# Nanobody designs against phosphocarrier protein HPr

The target was the phosphocarrier protein HPr from Lachnospiraceae.

Target sequence: MVEGVARISNPTGLHARSASQFTHFTNKFKCKIHLVQDDVISNAKSILNVLVLGLEQGMDVTVRVDGPNEKNVLKEVINYIETLED

Starting nanobody, numbered sequentially along the chain: QVQLVESGGGLVQAGGSLRLSCAASGSISSANFAGWYRQAPGKQRELVAAIDSGGNPFYADSVKGRFTISRDNAKNTVYLQMNSLKPGDTAVYYCNLRRRYGLRSRSYWGQGTQVTVSS

Computed backbone of the complex, before any changes:
């Protein structure tokens, strides 16, 4: 299991459309992927779990990855979040 | 800072109904989300239902059509109406509020209420 921090940079954050696109992206990997903020651990492959985090521009979120190739998967997920565009 | 107290849990036969309430010690109107999670023995806590500040409800697939979340901002209370209960719904149910504070969000949790569905 590995962790890293990603910063939300796009103006609208992880909302309905971007959250849906994000979960489509995360579902490509065999790893378990979670987003952690405060004491809430959310399944990053579930659009509902991503939406309830309320991730907005300027916020940090911890990405937790557990499984095959987890170090590279972590890097890819962090990069995806930090390069989101509206 | 905010205290949450769940009520309405209990033992019910399959097919029955329960209504959970979550009373907050402070205003819930500023919460980005209010919701219900559940945790069965040996399983991870899972999101069941959430409702945003605009009153839009969201449900896990396993409870869609059977559960209804609502909020009463004047009473600082969140409700979960659970119909057509199944033994697989047996769990401790936790109320959750999420509030944004600048560039951070915080969650507040209740201590949970047991729901047991007998076959």
């Amino acid at each position: 299991m590995v962790e890293g921090v990603a910063r939300i940079s796009n103006p609208t954050g992880l909302h309905a459309r971007s959250a849906s696109q994000f979960t489509h992206f995360t579902n490509k990997f065999k790893c378990k992927i979670h987003l952690v903020q405060d004491d809430v651990i959310s399944n990053a492959k579930s659009i509902l779990n991503v939406l309830v985090l309320g991730l907005e521009q300027g916020m940090d979120v911890t990405v937790r990855v557990d499984g095959p190739n987890e170090k590279n998967v972590l890097k890819e997920v962090i990069n995806y979040i930090e390069t989101l565009e509206d | 800072q905010v205290q949450l107290v769940e009520s309405g849990g209990g033992l019910v036969q399959a097919g029955g109904s329960l209504r959970l309430s979550c009373a907050a010690s402070g205003s819930i109107s500023s919460a980005n989300f209010a919701g219900w999670y559940r945790q069965a023995p040996g399983k991870q806590r899972e999101l069941v239902a959430a409702i945003d500040s605009g009153g839009n409800p969201f449900y896990a697939d396993s409870v869609k059509g059977r559960f209804t979340i609502s909020r009463d901002n004047a009473k600082n209370t969140v409700y979960l109406q659970m119909n057509s209960l199944k033994p697989g719904d047996t769990a401790v149910y936790y109320c959750n509020l999420r509030r944004r504070y600048g560039l951070r969000s915080r969650s507040y949790w209740g201590q949970g209420t047991q729901v047991t569905v007998s076959s």

All structures and effects described here were predicted by computation, and none was tested experimentally.

## 1. F33->H/R100->T

F33->H/R100->T was worth a look, because it impaired predicted binding relative to the starting nanobody, which remained the template. Before the change, F33 in CDR1 rested against target L51 and V52, while R100 in CDR3 formed a salt bridge with target E56 and lay against M59. The new design could not be placed reliably on the target. A more polar ring on a hydrophobic patch and the loss of a charge pair were both plausible causes.

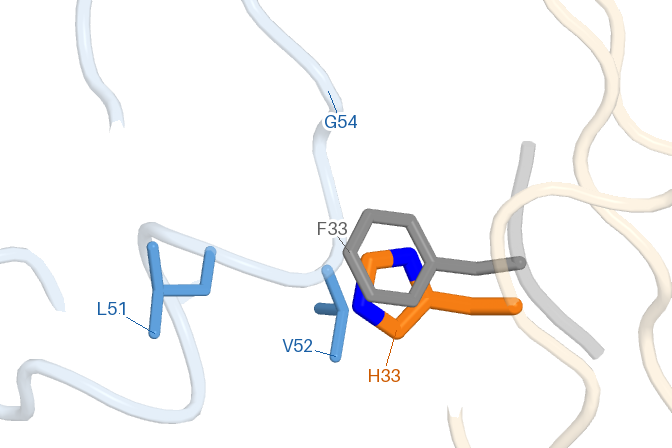
F33->H, with the old side chain in gray, the new one in orange and target L51, V52 and G54 in blue. Each close-up shows one of several predicted models, with close polar atoms joined by dashes; the text follows the consensus of the predictions, so the two can differ.

## 2. R98->E

The next substitution to consider was R98->E in CDR3. Relative to the template, predicted affinity was lowered, and it was dropped. R98 had hydrogen-bonded to target Q37 and the backbone of V52 and L53, and had leaned on V40 and L53. No dependable binding mode emerged for E98. Glutamate is shorter and cannot donate hydrogen bonds to backbone carbonyls, which probably made it a poor substitute.

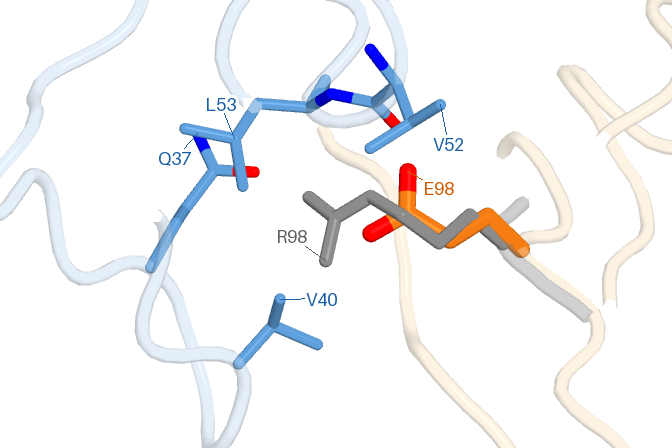
R98->E, laid onto the template's pose, with target Q37, V40, V52 and L53.

## 3. R100->N

Incorporating R100->N did not appreciably alter predicted affinity, so the template stayed. Asparagine exchanged the salt bridge with target E56 for a hydrogen bond, added another to the backbone of target G54, and kept contact with M59. In this setting, neutral hydrogen bonds apparently made up for the missing charge pair.

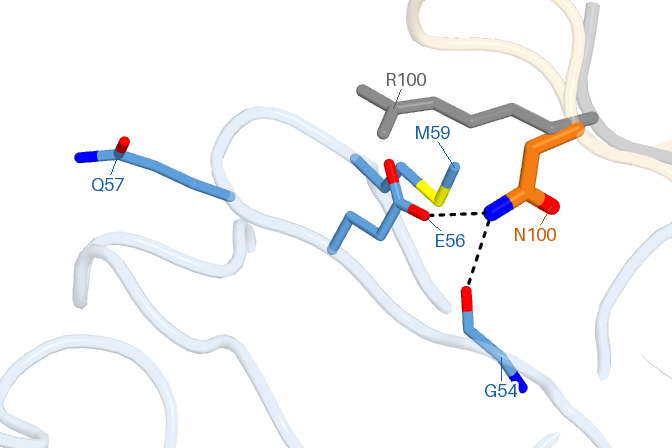
R100->N with target G54, E56, Q57 and M59.

## 4. L103->A/R106->V

With L103->A/R106->V in place, predicted binding was stronger than for the template, and this design replaced it. In CDR3, L103 had rested on target G58, whereas A103 made a backbone-to-backbone hydrogen bond with target D60. Position 106 only grazed target D38 before and after. Binder F33 also reached target G54, and R100 gained a hydrogen bond to the backbone of target Q57 while losing its packing against E56. The smaller residue at 103 may have let the loop settle closer, although neither substitution was tried alone.

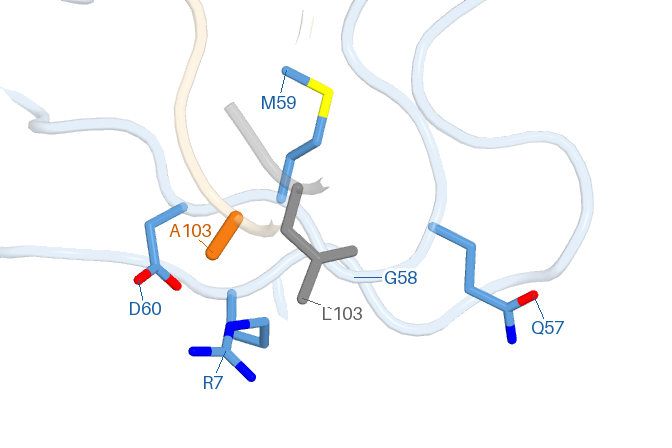
L103->A with target R7, Q57, G58, M59 and D60.

## 5. F33->L/S107->D

Owing to F33->L/S107->D, the modelled complex weakened greatly, and the pair was discarded. F33 had covered target L51, V52 and G54, and the backbone of S107 in CDR3 had hydrogen-bonded to target D38. The new design had no well-defined position on the target. Leucine may have covered the patch less fully than a ring, and aspartate may have been repelled by target D38 and D39.

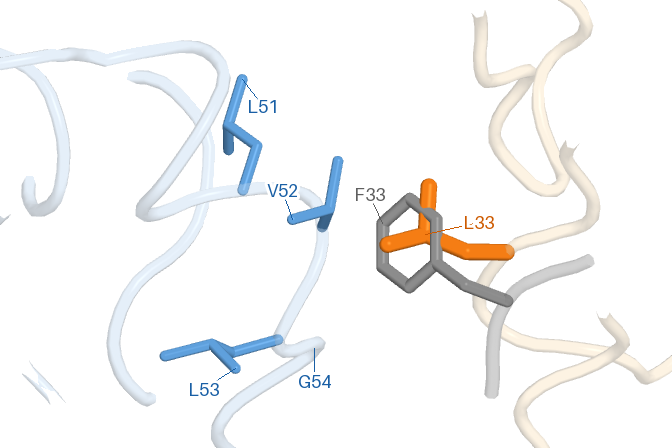
F33->L with target L51, V52, L53 and G54.

## 6. R104->M

R104->M in CDR3 merited a look, because it severely impaired predicted binding. The template was kept. R104 had only brushed target M59, and the methionine design could not be positioned with confidence, so the contacts did not explain the size of the loss. One possibility was that the positive charge helped at a distance, near acidic target residues such as D60.

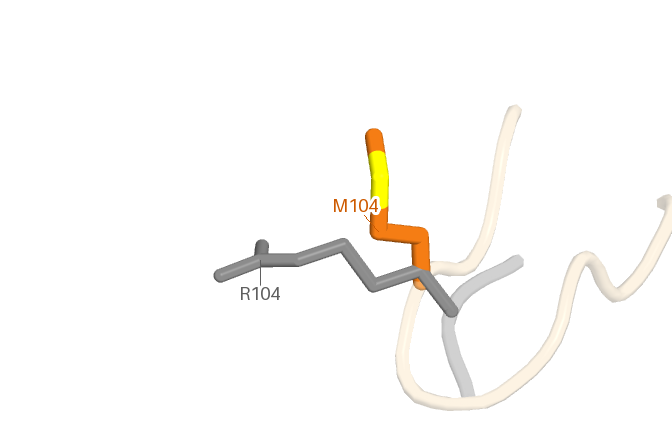
R104->M, laid onto the template's pose, with no target residue close enough to be drawn.

## 7. V106->Y/S107->A

Next came V106->Y/S107->A. Relative to the template, computed affinity was lowered, and neither substitution was kept. Y106 remained as marginal to target D38 as valine had been. A107 lost the backbone hydrogen bond to D38 and only skimmed target D38, D39 and V40. Alanine has the same backbone groups as serine, so this suggested a shift in the loop. A new hydrogen bond from binder S105 to target Q37 was evidently not enough to compensate.

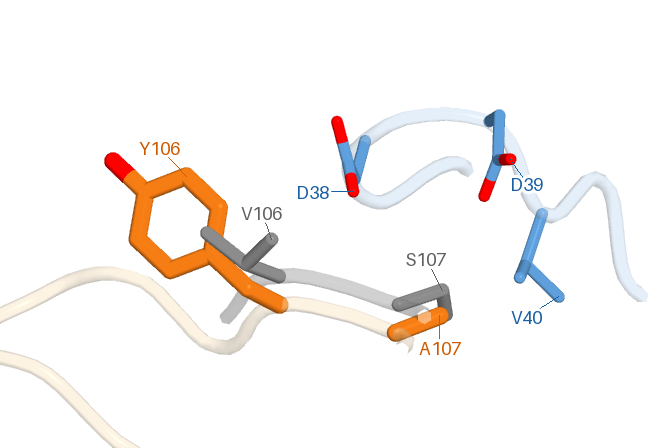
V106->Y/S107->A with target D38, D39 and V40.

## 8. N32->D/R98->Y

Incorporating N32->D/R98->Y sharply reduced predicted affinity, leaving the template unchanged. N32 in CDR1 had hydrogen-bonded to target E56 and the backbone of G54, while R98 had bonded to target Q37 and lain against V40. No trustworthy arrangement of the new complex was found. Aspartate would have put a negative charge beside target E56, and tyrosine lacks arginine's charge and flexibility, so either could have contributed.

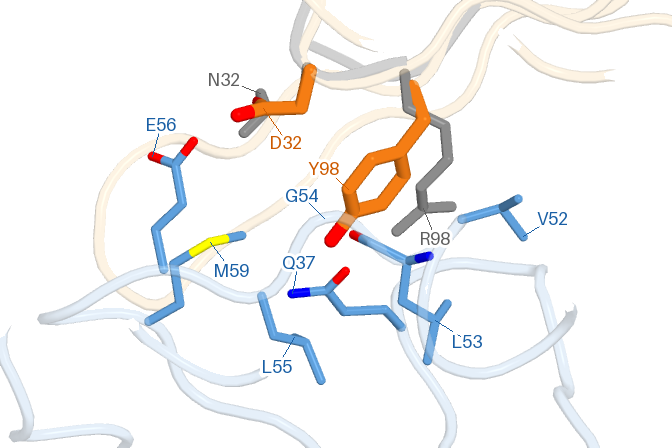
N32->D/R98->Y, laid onto the template's pose, with target residues including Q37, V52, L53, G54 and E56.

## 9. R100->E/V106->H

With R100->E/V106->H in place, predicted binding was far weaker than for the template, which was retained. R100 had paired with target E56, bonded to the backbone of Q57 and rested on M59, whereas V106 had hardly reached target D38. The new contacts could not be established. Charge reversal opposite E56 seemed the likelier cause, though an effect of the histidine was not excluded.

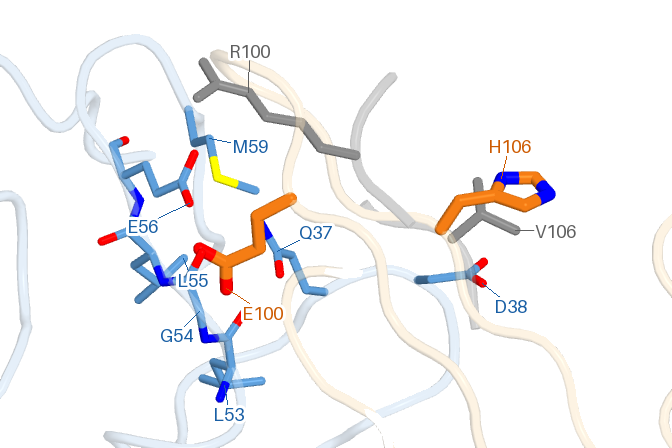
R100->E/V106->H, laid onto the template's pose, with target residues including D38, G54, E56 and M59.

## 10. G102->Y/V106->R/S107->H

After G102->Y/V106->R/S107->H, the modelled complex stayed about as strong as before, and the template stood. H107 kept the backbone hydrogen bond to target D38, added a hydrogen bond to Q37, and lay against D38 and V40. Y102 made no lasting contact where glycine had grazed target G58 and M59, and R106 stayed at the fringe of target D38. Position 107 thus had room for a larger polar residue, but its added contacts brought no net gain in this combination.

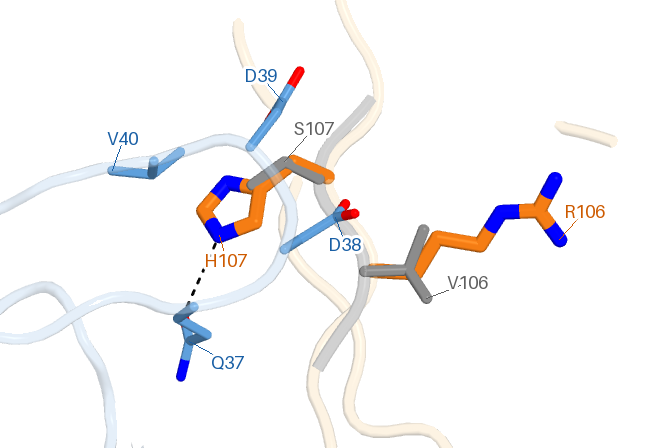
V106->R/S107->H with target Q37, D38, D39 and V40.

## 11. S105->T

S105->T in CDR3 was worth a look, because it improved predicted binding, and the design became the template. Serine had rested against target Q37, and threonine both rested against it and hydrogen-bonded to it. Both residues carry a hydroxyl, so threonine's extra methyl group may have helped to hold that hydroxyl toward the glutamine amide in this version of the loop.

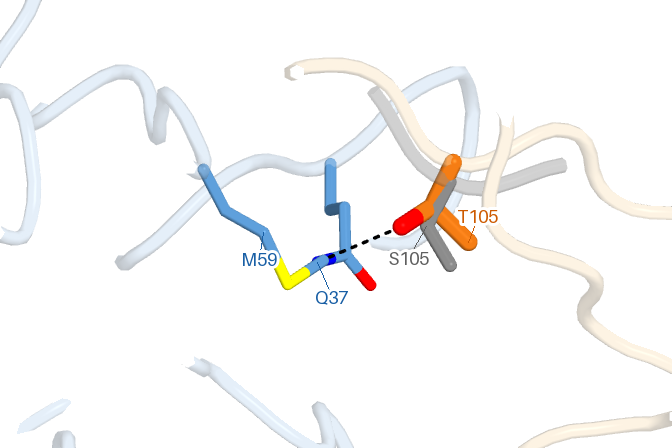
S105->T with target Q37 and M59.

## 12. N32->H/A103->L

The next pair to consider was N32->H/A103->L. Relative to the template, predicted affinity fell, and the pair was set aside. L103 returned to target G58 and gave up the backbone bond to D60. H32 lay against target G54, where asparagine had only brushed E56.

Binder R98 gained a hydrogen bond to target Q37, and R100 packed against target E56 again. However, R100 lost its bond to the target Q57 backbone, and binder F33 and A50 lost contact with target G54 and V52, respectively. This largely reversed the contact changes of design 4, supporting a compact residue at 103 without ruling out a cost from H32.

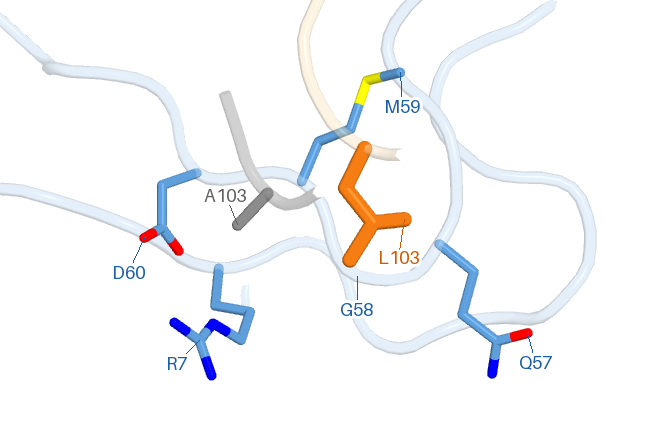
A103->L with target R7, Q57, G58, M59 and D60.

## 13. R98->Y/R100->P

Incorporating R98->Y/R100->P greatly reduced computed affinity, and the template was kept. R98 had bonded to the backbone of target V52, and R100 had engaged target E56, Q57 and M59. Without them, the nanobody had no convincing placement. The pair removed positive charges and hydrogen-bond donors together, and proline may also have distorted CDR3.

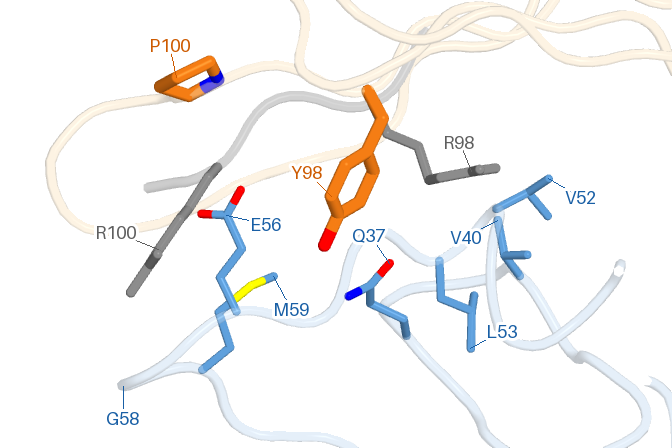
R98->Y/R100->P, laid onto the template's pose, with target residues including Q37, V52, L53, E56 and M59.

## 14. F33->Y/F58->Y/Y59->I

With F33->Y/F58->Y/Y59->I in place, predicted binding was about the same as for the template, so none was carried forward. Y33 kept the packing against target V52 and G54 and added a hydrogen bond to the backbone of L51. In CDR2, Y58 touched target L48 as well as L51 and V52, while position 59 still only skimmed L48. The hydrophobic patch appeared to accommodate the added hydroxyls, with no overall benefit.

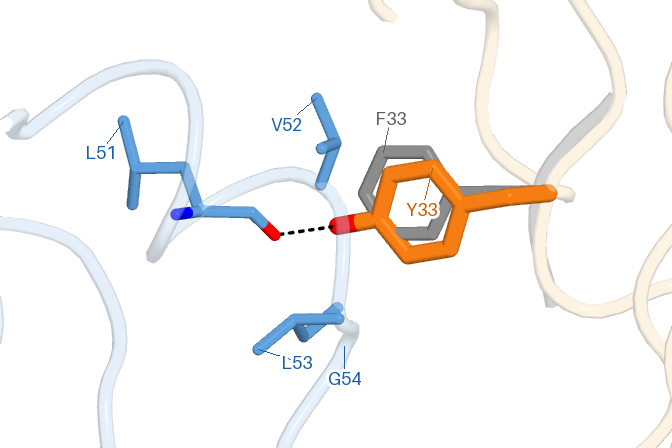
F33->Y with target L51, V52, L53 and G54.

## 15. T105->S/V106->K/S107->N

Owing to T105->S/V106->K/S107->N, the modelled complex strengthened, and this design became the template. N107 kept the backbone bond to target D38, added hydrogen bonds to D39 and the backbone of Q37, and rested on V40. Binder framework residue W109 gained packing against target D39 and V40. S105 still touched target Q37 but lost threonine's hydrogen bond, and K106 scarcely reached target D38.

The contacts pointed to N107, whose amide can both donate and accept hydrogen bonds. Its effect was not isolated, however, and lysine's charge may also have suited this acidic loop.

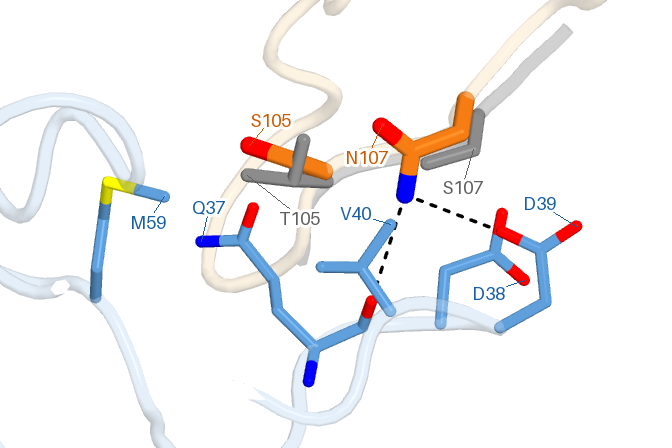
T105->S/S107->N with target Q37, D38, D39, V40 and M59.

## 16. A103->P/N107->L

A103->P/N107->L merited a look, because it severely impaired predicted binding. It was not adopted. P103 preserved the backbone bond with target D60. L107 kept only the backbone bond to target D38, losing asparagine's contacts with Q37, D39 and V40. Binder W109 lost its hydrogen bond to target D39, and F33 and A50 parted from target G54 and V52, although binder N32 gained a bond to the G54 backbone. A nonpolar side chain facing the acidic loop was a likely cause, with proline's rigidity a possible contributor.

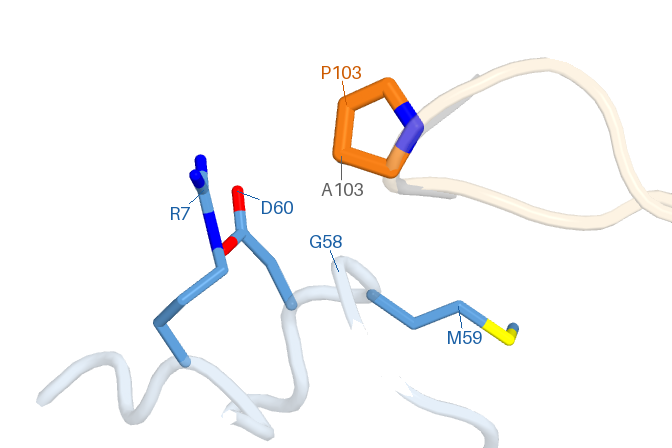
A103->P with target R7, G58, M59 and D60.

## 17. F58->L/R99->I

Next came F58->L/R99->I. Relative to the template, predicted affinity was raised, and this design took its place. L58 lay against target L48, L51 and V52, just as phenylalanine had, and position 99 in CDR3 had no persistent target contact with either side chain. The contacts therefore left the gain unexplained. Leucine may have fitted the aliphatic patch better, or isoleucine may have steadied CDR3.

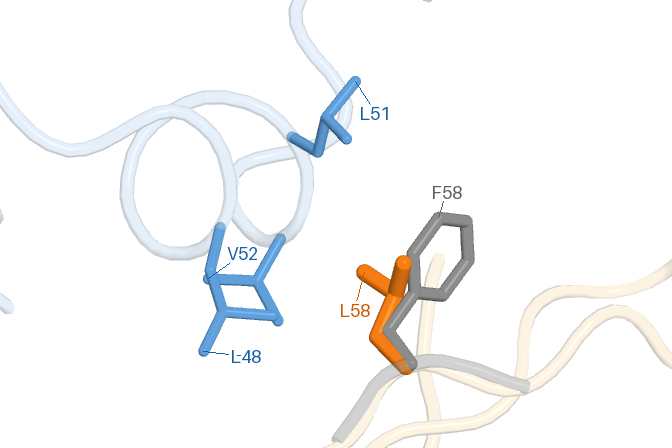
F58->L with target L48, L51 and V52.

## 18. F33->Y/R100->N

Incorporating F33->Y/R100->N sharply reduced predicted affinity, and the template was retained. Y33 kept its packing and bonded to the backbone of target L51. N100 still touched target M59, but replaced the E56 salt bridge and Q57 backbone bond with hydrogen bonds to E56 and the G54 backbone. Binder R104 lost its contacts with target D60 and T62, and N107 traded its bond to the target Q37 backbone for one to D38.

R100->N had been tolerated alone in design 3, and F33->Y as part of design 14. The loss here may have come from combining them, or from a remodelled CDR3 that depended more on R100.

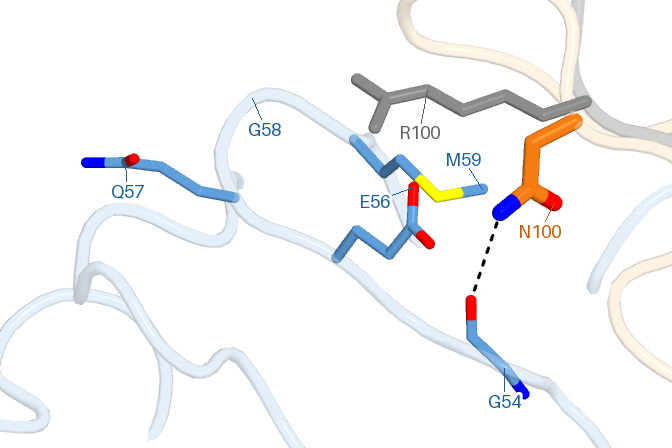
R100->N with target G54, E56, Q57, G58 and M59.

## The best design and what the target favored

Design 17 was the best overall, with a confidently modelled interface and far stronger predicted binding than the starting nanobody. It differed from the start by F58->L/R99->I/L103->A/R106->K/S107->N.

Final sequence: QVQLVESGGGLVQAGGSLRLSCAASGSISSANFAGWYRQAPGKQRELVAAIDSGGNPLYADSVKGRFTISRDNAKNTVYLQMNSLKPGDTAVYYCNLRIRYGARSKNYWGQGTQVTVSS

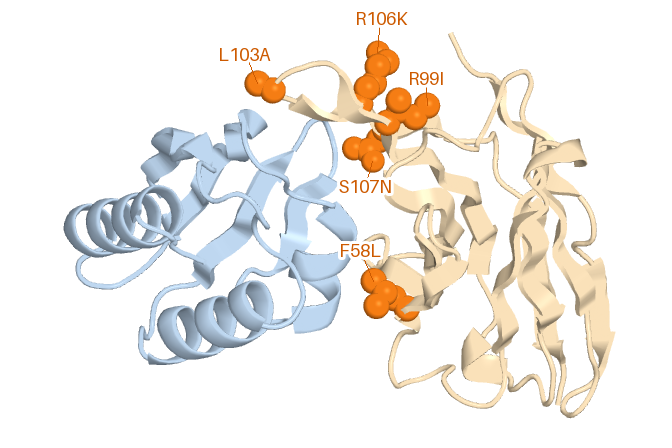
The whole final complex, with the target in pale blue, the binder in pale orange and the side chains that differ from the start as orange spheres.

The predictions favored hydrophobic cover for the target's helical patch of L48, L51 and V52, supplied by binder F33, L47 and L58. Beside it, they favored long, positively charged hydrogen-bond donors: binder R98 at the target V52 backbone, R100 at target E56 and Q57, and R104 at target D60 and T62. Binder N32 added a neutral hydrogen bond to target E56.

Along the rest of CDR3, the better designs had a small residue at 103, whose backbone paired with target D60, and a hydroxyl at 105 facing target Q37. The best also had asparagine at 107, which joined binder W109 in gripping the target stretch from Q37 to V40. Position 106 made little contact with any side chain tried.

The predictions argued against acidic residues at binder positions 32, 98, 100 and 107, against replacing the interface arginines, and against histidine or leucine at 33, leucine at 103 and nonpolar residues at 107. Of these warnings, only R98->E and R104->M rested on single substitutions, and the rest were inferred from combinations.